# Building a Helical Minibinder Against Flavin Prenyltransferase UbiX

The target is flavin prenyltransferase UbiX from bacteria, an enzyme that makes the prenylated flavin cofactor used by UbiD-type decarboxylases. The binder is a 94-residue helical minibinder.

Target sequence: MSTFVVGISGASGAIYGIRLVQALSFHGHRLHVVFSATARSIVHDETGIDLGPTPDSAHAALTAYLGAQGRAPGAGELTVHGERNLYSAIASGSVPTDGMVVAPASMKTVAAIAHGYADGLLTRAADVHIKEGRPLVLVPRECPLSPIHLENLLKLSRLNGVRIVPAMPAFYTAPRSVLELVDFVVARILDSIAPGIEWSPRWQGAGGTRPADR

Starting binder sequence: GPEELKEWLMGFFKAMIEFAKESPKKLKKMFKKFKGEESLENLFKIPAKRYGTSEDIDEADDEDMYAVFENFETMLKILQKGDVDDLIDFLRNN

Predicted complex (target, then binder):
Amino acid sequence: MSTFVVGISGASGAIYGIRLVQALSFHGHRLHVVFSATARSIVHDETGIDLGPTPDSAHAALTAYLGAQGRAPGAGELTVHGERNLYSAIASGSVPTDGMVVAPASMKTVAAIAHGYADGLLTRAADVHIKEGRPLVLVPRECPLSPIHLENLLKLSRLNGVRIVPAMPAFYTAPRSVLELVDFVVARILDSIAPGIEWSPRWQGAGGTRPADR
Amino acid sequence: GPEELKEWLMGFFKAMIEFAKESPKKLKKMFKKFKGEESLENLFKIPAKRYGTSEDIDEADDEDMYAVFENFETMLKILQKGDVDDLIDFLRNN
């Protein structure tokens, strides 16, 4: 069991974050989840999950969603933090974690992290992971990328412990749905932050055999 | 690291070029299959003309769809010869 932070920022691709939470939770990891201020409507639009107005309502909604997907988190396994609560455990370097993922990472969030502008809990937690030398995975979703976007990403990619995993699915797996494309990216995120988790959609080249549905 | 970012970008450009070369009809089919879902458009954010709507993409001819991906060939060549800094310089100057 490891402890991870998952930040879901205000860009299209909230499903990447939700599927990642599901994958980590289903493997019994402890999760701290934070949604940026603008992420709530995107999560609802893309996944149908109504997070409501508070961290408690978001926790309840996410717990119910995970239960409907096959496994509700146990007591203490899932914590949802308020984006404006800088007194939260994940705002402090003294609280240990095994890594953080920002999925999706909006270009605003990327810029804020790249320049140390940590005015909310999500960007503060990322800043803590950088300064403490803990793994940080950023999942940008933007195409095309401007030269400003690329400069910020390149700057971050040079930091020890920071990985850039763009939300760029590979069509060579012959996907049959949008969810299969999403799960390909989630598998790549897991390879970076929690190696050893097998997320069923990950394929090893042409003609690969998927595991049975178990 | 910067090399992982370069590899990701090259992989994406190669995939889009391969789809465009393999079959314009297949590429149109993929766009039709996914374009009714806002998340697919946001996942890829197709950079060239989409004619503003899903219906506009349905009306695009094969030449227009192929032109959408010409920029990927240029960007891939830059990364093959150099690095992400060279791509940034190209985009700043063009």

## The site and the ground rules

The target surface combines helices, strands and loops. Its helices supply Pro147, Leu150, Glu151, Leu154, Arg158, Val178, Leu181 and Arg188. Strand residues Val162 to Val165 lie alongside, and loops add Arg141, Cys143, Pro144, Pro166, Met168, Pro169 and Phe171. Much of this surface is nonpolar, but it is dotted with charge, mostly positive.

Both the structures and the effects on binding are computed, not measured: each verdict reflects how a structure prediction model scored the interface. Each candidate is compared with the running best, which changes only when a candidate improves on it. The starting binder has no reliable predicted pose, so its own contacts cannot be read.

## Candidate 1: Lys35Leu

Replacing Lys35 in binder helix 2 with leucine is superior by the score, and Leu35 joins the running best. In the new model, Leu35 makes only a marginal contact with target Arg141. The old contacts are unknown, but removing a positive charge near a positively charged arginine is a plausible part of the gain.

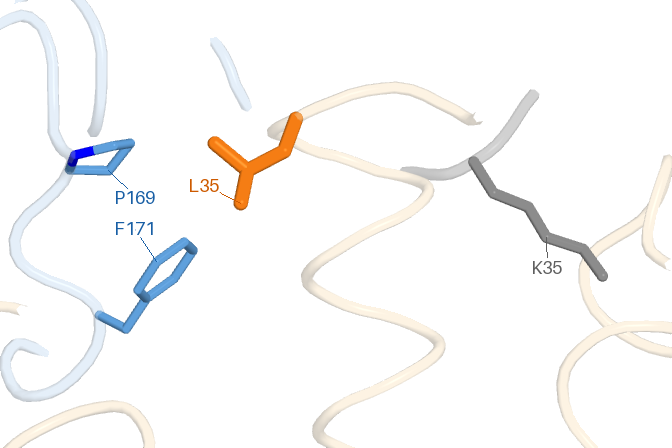
Lys35Leu, with the old side chain in gray, the new one in orange, and target residues Pro169 and Phe171 in blue. Only one of the repeated predictions is pictured each time, with dashes for its possible hydrogen bonds; the text counts only contacts that most of the models share.

## Candidate 2: Leu9Pro, Phe34Arg, Val84Gly, Leu87Ile

This four-part replacement, spread over helices 1, 2 and 5, is predicted to destabilize the complex severely, so the running best stands. There, Leu9 rests against target Met168, Phe34 against Phe171, Val178 and Leu181, Val84 against Leu154, and Leu87 against Leu150. The variant has no dependable pose. Arg34 would bring charge to a greasy pocket, a likely contributor, but the four effects cannot be separated.

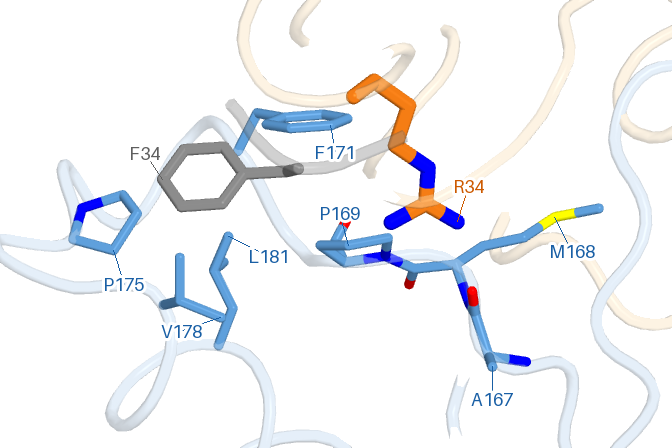
Phe34Arg, with the variant laid onto the earlier pose near target residues Phe171, Val178 and Leu181.

## Candidate 3: Ala20Gly, Lys21Glu, Glu38Asp, Asp85Glu

Together, these replacements are favored by the calculation, and all four are carried forward. Positions 20 and 21 in helix 1 have no steady target contact before or after. Asp38 in helix 3 gains a faint contact with target Ser12. In helix 5, residue 85 keeps its salt bridge to target Arg158, and Glu85 also reaches Leu154. Glutamate's longer side chain may help there, though no single replacement is isolated.

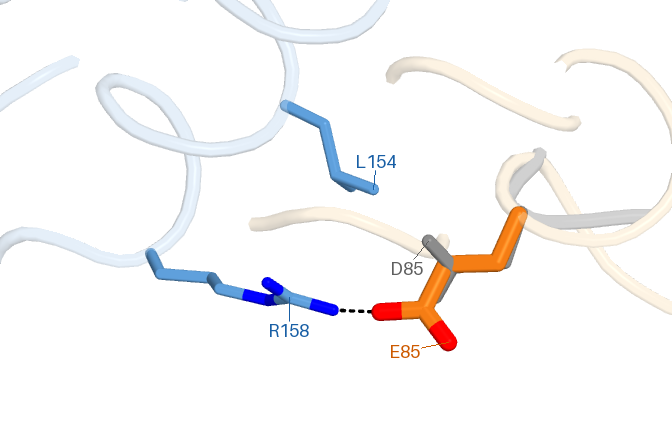
Asp85Glu in binder helix 5, beside target residues Leu154 and Arg158.

## Candidate 4: Trp8Phe, Glu18Gln, Phe19Ile, Asn42Thr

This set leaves the predicted binding essentially unchanged and is not adopted. Phe8 retains Trp8's contacts with target Pro166 and Arg188 and adds Val165. Ile19 still meets Phe171, as Phe19 did, while position 18 touches nothing steadily. In helix 3, Thr42 sits more firmly against Pro144 than Asn42 did, but Ile88, elsewhere in the binder, loses Pro147. Phenylalanine's aromatic, nonpolar character probably lets it stand in for tryptophan here.

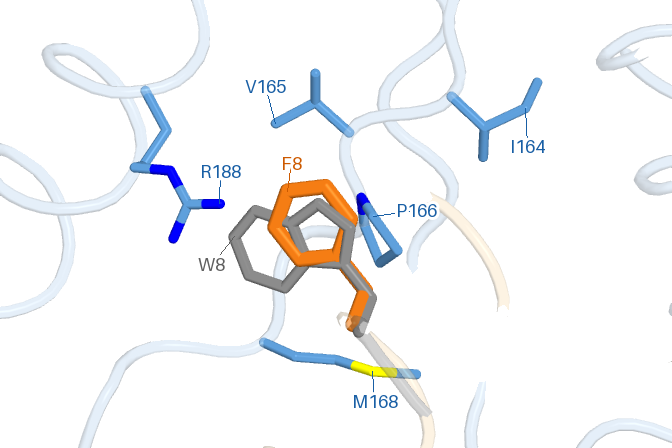
Trp8Phe in binder helix 1, near target residues Val165, Pro166 and Arg188.

## Candidate 5: Phe12Tyr, Ala15Gly

This helix 1 pair is strongly disfavored by the calculation, and the running best is kept. Phe12 lies against target Cys143 and Met168, while Ala15 only grazes Phe171. With the replacements, the predicted pose is no longer reliable. Tyrosine adds a polar hydroxyl to a ring in nonpolar surroundings, which may be costly, but Ala15Gly could share the blame.

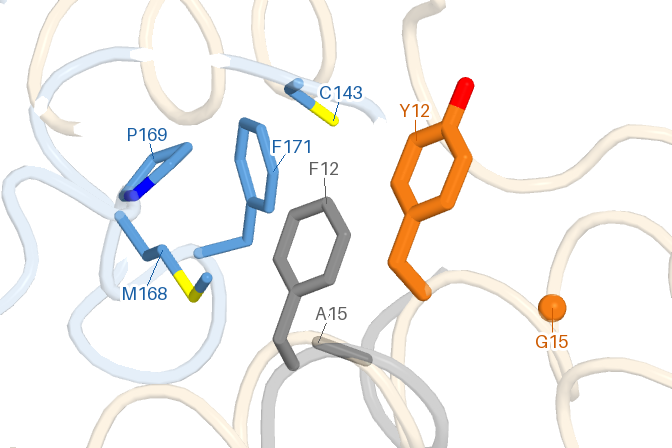
Phe12Tyr and Ala15Gly, with the variant laid onto the earlier pose near target residues Cys143, Met168 and Phe171.

## Candidate 6: Asn42Trp

Putting tryptophan at position 42 in helix 3 is neither a predicted gain nor a loss, and asparagine stays. Asn42 has only light contacts with target Glu142, Cys143 and Pro144; Trp42 has no steady ones. The binder shifts, and Leu5 picks up Ile164. That new contact may offset what is lost, but the contacts do not settle the matter.

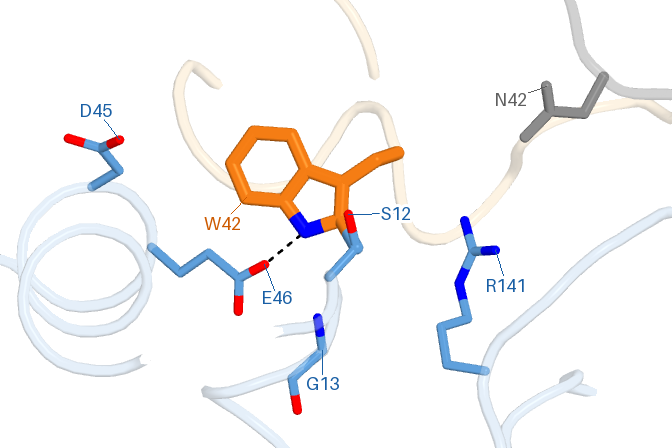
Asn42Trp, with the old binder laid onto the new pose near target residues Asp45, Glu46 and Arg141.

## Candidate 7: Arg92Glu

Reversing the charge at position 92 in helix 5 is a large predicted loss, so Arg92 remains. It forms a salt bridge with target Glu151 and rests against Pro147. Glu92 would set a negative charge near another negative charge, the likely reason the modelled complex loses its reliable pose. As a lone replacement, this one bears the whole effect.

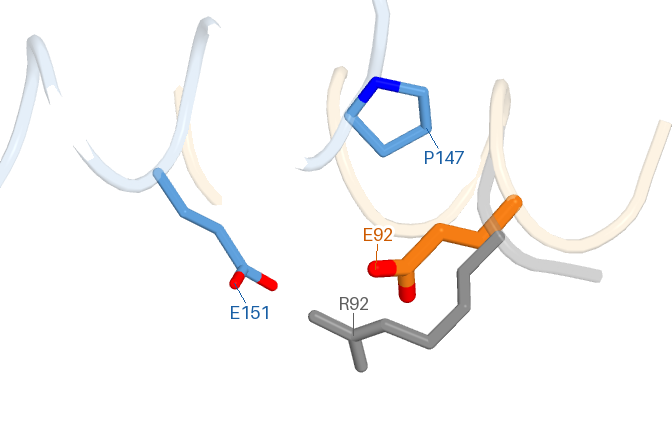
Arg92Glu in binder helix 5, beside target residues Pro147 and Glu151.

## Candidate 8: Leu91Arg

Arginine at the neighboring position 91 is far inferior by the score, and Leu91 is retained. Leu91 makes nonpolar contact with target Pro147, but the variant has no trustworthy pose in which to look for a substitute. The probable problem is a charged side chain where a nonpolar one is needed. Again, only one residue has changed.

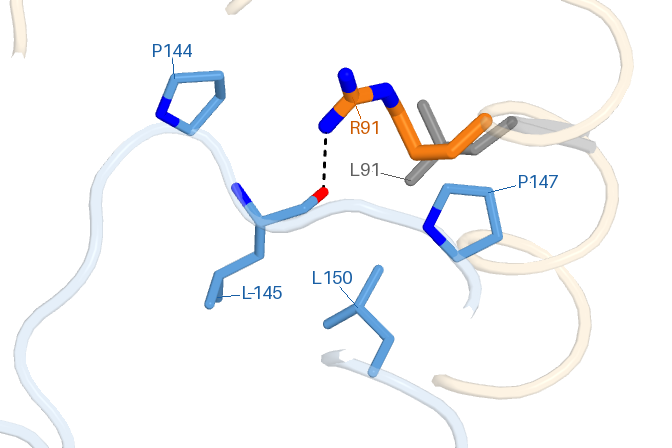
Leu91Arg in binder helix 5, near target residues Pro144, Pro147 and Leu150.

## Candidate 9: Met16Leu, Leu35Phe, Ser39Lys, Leu43Asp

With these four replacements, the modelled interaction becomes much weaker, and none is adopted. In the running best, Met16 meets target Phe171, the backbone of Leu35 hydrogen-bonds to Arg141, Ser39 also hydrogen-bonds to Arg141, and Leu43 lies against Pro144. No dependable pose survives. Lys39 would put positive charge near Arg141, a reasonable suspect, but the set does not identify a culprit.

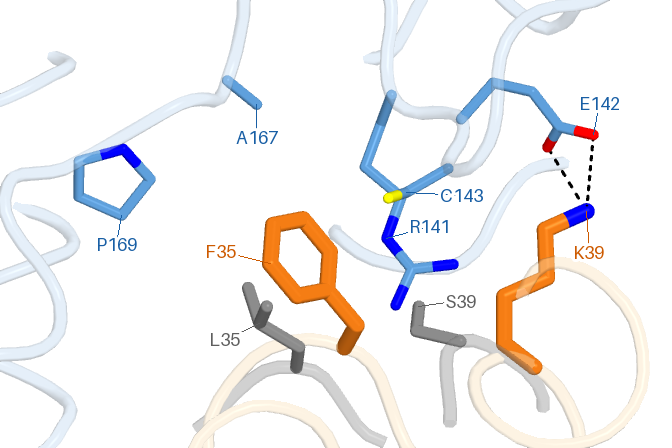
Leu35Phe and Ser39Lys, near target residues Arg141, Cys143 and Pro169.

## Candidate 10: Phe12Val

Valine at position 12 is predicted to destabilize the complex severely, so Phe12 stays. This replacement stands alone, which makes position 12 easier to judge than it was in the pair with Ala15Gly. Valine is nonpolar but much smaller than phenylalanine, so it probably cannot fill the space beside target Cys143 and Met168.

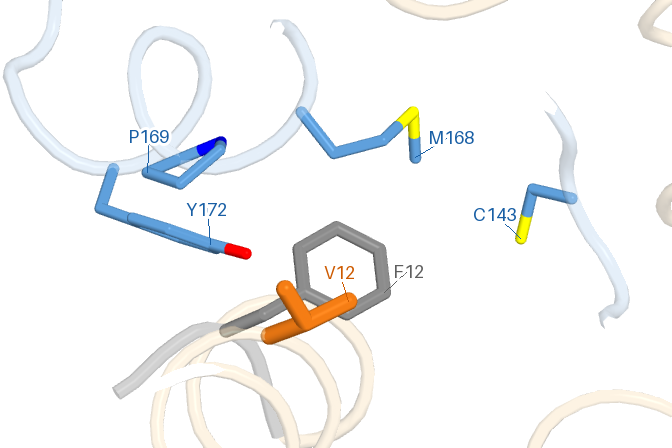
Phe12Val in binder helix 1, near target residues Cys143, Met168 and Pro169.

## Candidate 11: Pro2Met, Trp8Met, Phe12Val, Arg92Ile

This combination is heavily disfavored by the calculation and is set aside. Pro2 touches target Leu154 and Arg158, Trp8 touches Pro166 and Arg188, and Arg92 pairs with Glu151; none of these contacts can be traced in the variant. Phe12Val alone already causes a large predicted loss, so the result says little about the other three.

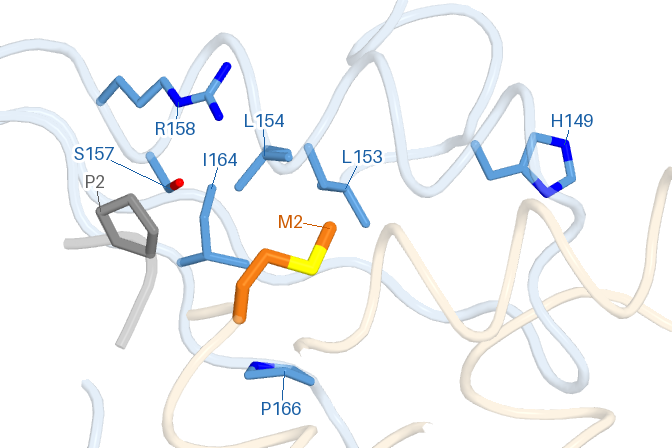
Pro2Met, with the variant laid onto the earlier pose near target residues Leu154 and Arg158.

## Candidate 12: Lys33Glu, Phe44Met

This pair is predicted to stabilize the complex, and both replacements enter the running best. The local contacts do not show why: in helix 2, Glu33 touches target Val178 more lightly than Lys33 did, and position 44 in helix 3 has no steady contact either way. Elsewhere, Leu5 gains Ile164, Leu9 gains Leu150 and Phe12 gains Pro169, while Met30 loses Phe171. An improved overall fit may outweigh the local loss.

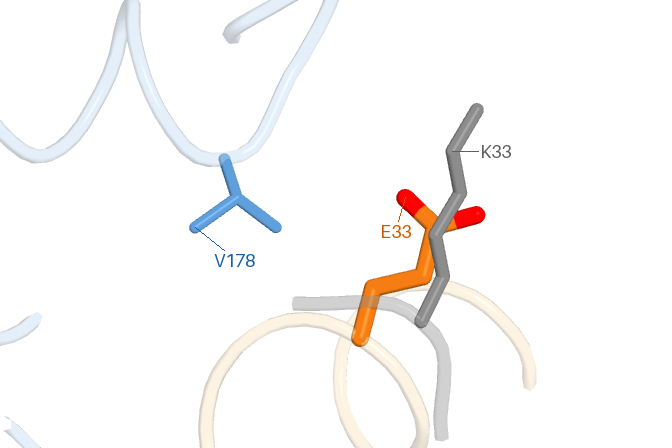
Lys33Glu in binder helix 2, beside target residue Val178.

## Candidate 13: Asn42Thr, Pro47Val

This helix 3 pair brings a further predicted gain and is carried forward. Residue 42 lies against target Pro144 before and after, and residue 47 has no steady target contact in either version, so the contacts leave the gain unexplained. Proline lacks the backbone hydrogen that helices normally use, so Val47 may suit the helix better. That remains an inference, since the two were not tested apart.

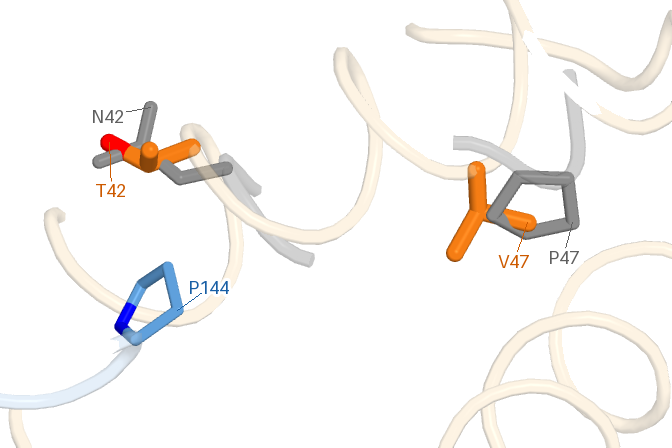
Asn42Thr and Pro47Val in binder helix 3, near target residue Pro144.

## Candidate 14: Leu9Tyr, Phe12Val

Changing these two helix 1 residues is far inferior by the score, and both originals remain. Leu9 rests against target Leu150, and Phe12 against Cys143, Met168 and Pro169, before the reliable pose is lost. Phe12Val proved damaging by itself in an earlier background, so its smaller side chain is a sufficient suspect. Tyr9 cannot be judged.

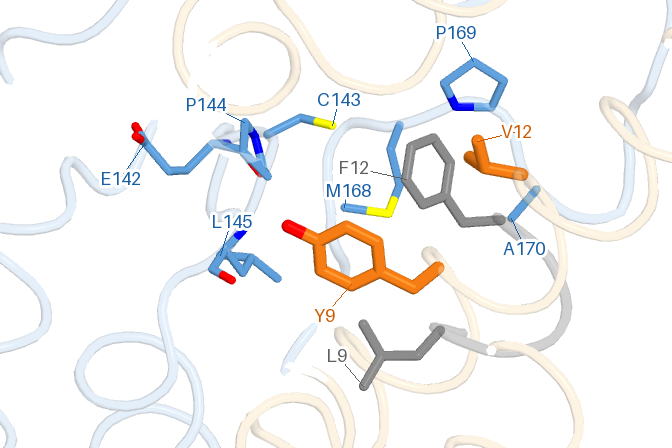
Leu9Tyr and Phe12Val, with the variant laid onto the earlier pose near target residues Cys143, Met168 and Pro169.

## Candidate 15: Ser54Pro, Lys81Glu

Replacing loop residue Ser54 and helix 4 residue Lys81 makes no real difference to the predicted binding, and neither change is kept. Neither position has a steady target contact before or after. Their distance from the interface probably explains the flat result.

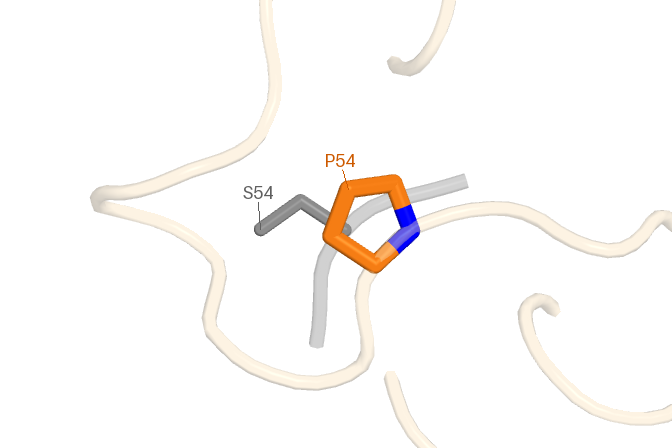
Ser54Pro in a binder loop, with no target residue close enough to be drawn.

## The overall best

The best design is the one reached with Asn42Thr and Pro47Val. It also carries Lys35Leu, Ala20Gly, Lys21Glu, Glu38Asp, Asp85Glu, Lys33Glu and Phe44Met. It scores far better than the start and has a confident predicted interface.

Final binder sequence: GPEELKEWLMGFFKAMIEFGEESPKKLKKMFKEFLGEDSLETLMKIVAKRYGTSEDIDEADDEDMYAVFENFETMLKILQKGDVEDLIDFLRNN

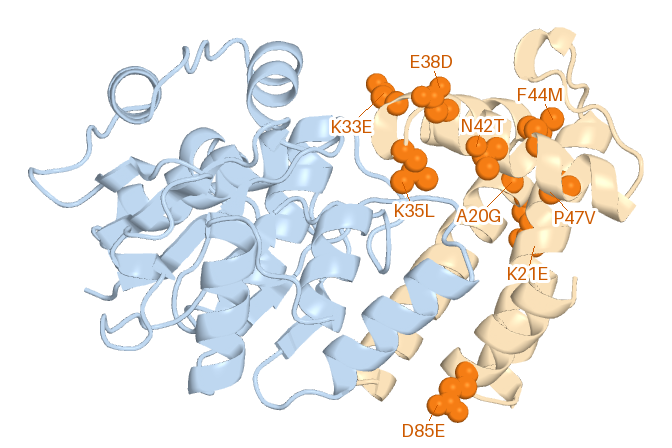
The whole final complex, with the target in pale blue, the binder in pale orange, and side chains that differ from the start as orange spheres.

## What this target wants from a binder

The predictions favor a nonpolar core with charges placed at specific points. Phe12 is the clearest requirement: valine alone is highly damaging, and tyrosine fails in a pair. A large, nonpolar aromatic side chain is favored against target Cys143, Met168 and Pro169. At position 8, another aromatic appears tolerable beside Pro166 and Arg188, though phenylalanine was tested only within a set.

In helix 5, the predictions favor nonpolar Leu91 against Pro147 and positive Arg92 opposite Glu151; a charge at 91 or a reversed charge at 92 is costly. Negative Glu85 suits Arg158, and Glu4 forms a similar salt bridge with Arg163, though position 4 was never varied.

Phe34 fills a largely nonpolar pocket formed by Pro175, Ser177, Val178 and Leu181, and its backbone hydrogen-bonds to Arg141. Leucine is favored over lysine at position 35. Keeping Leu9, Ser39 and Leu43 is prudent, but their replacements failed only in company, so the evidence is weaker. Position 42 is more forgiving: asparagine, threonine and tryptophan all appear in candidates that hold their ground or improve.

Above all, the predictions advise against placing charge in the greasy contacts, shrinking Phe12, or opposing Glu151 with a negative side chain. Away from the interface, changes may be neutral or helpful, and contacts alone do not always reveal which.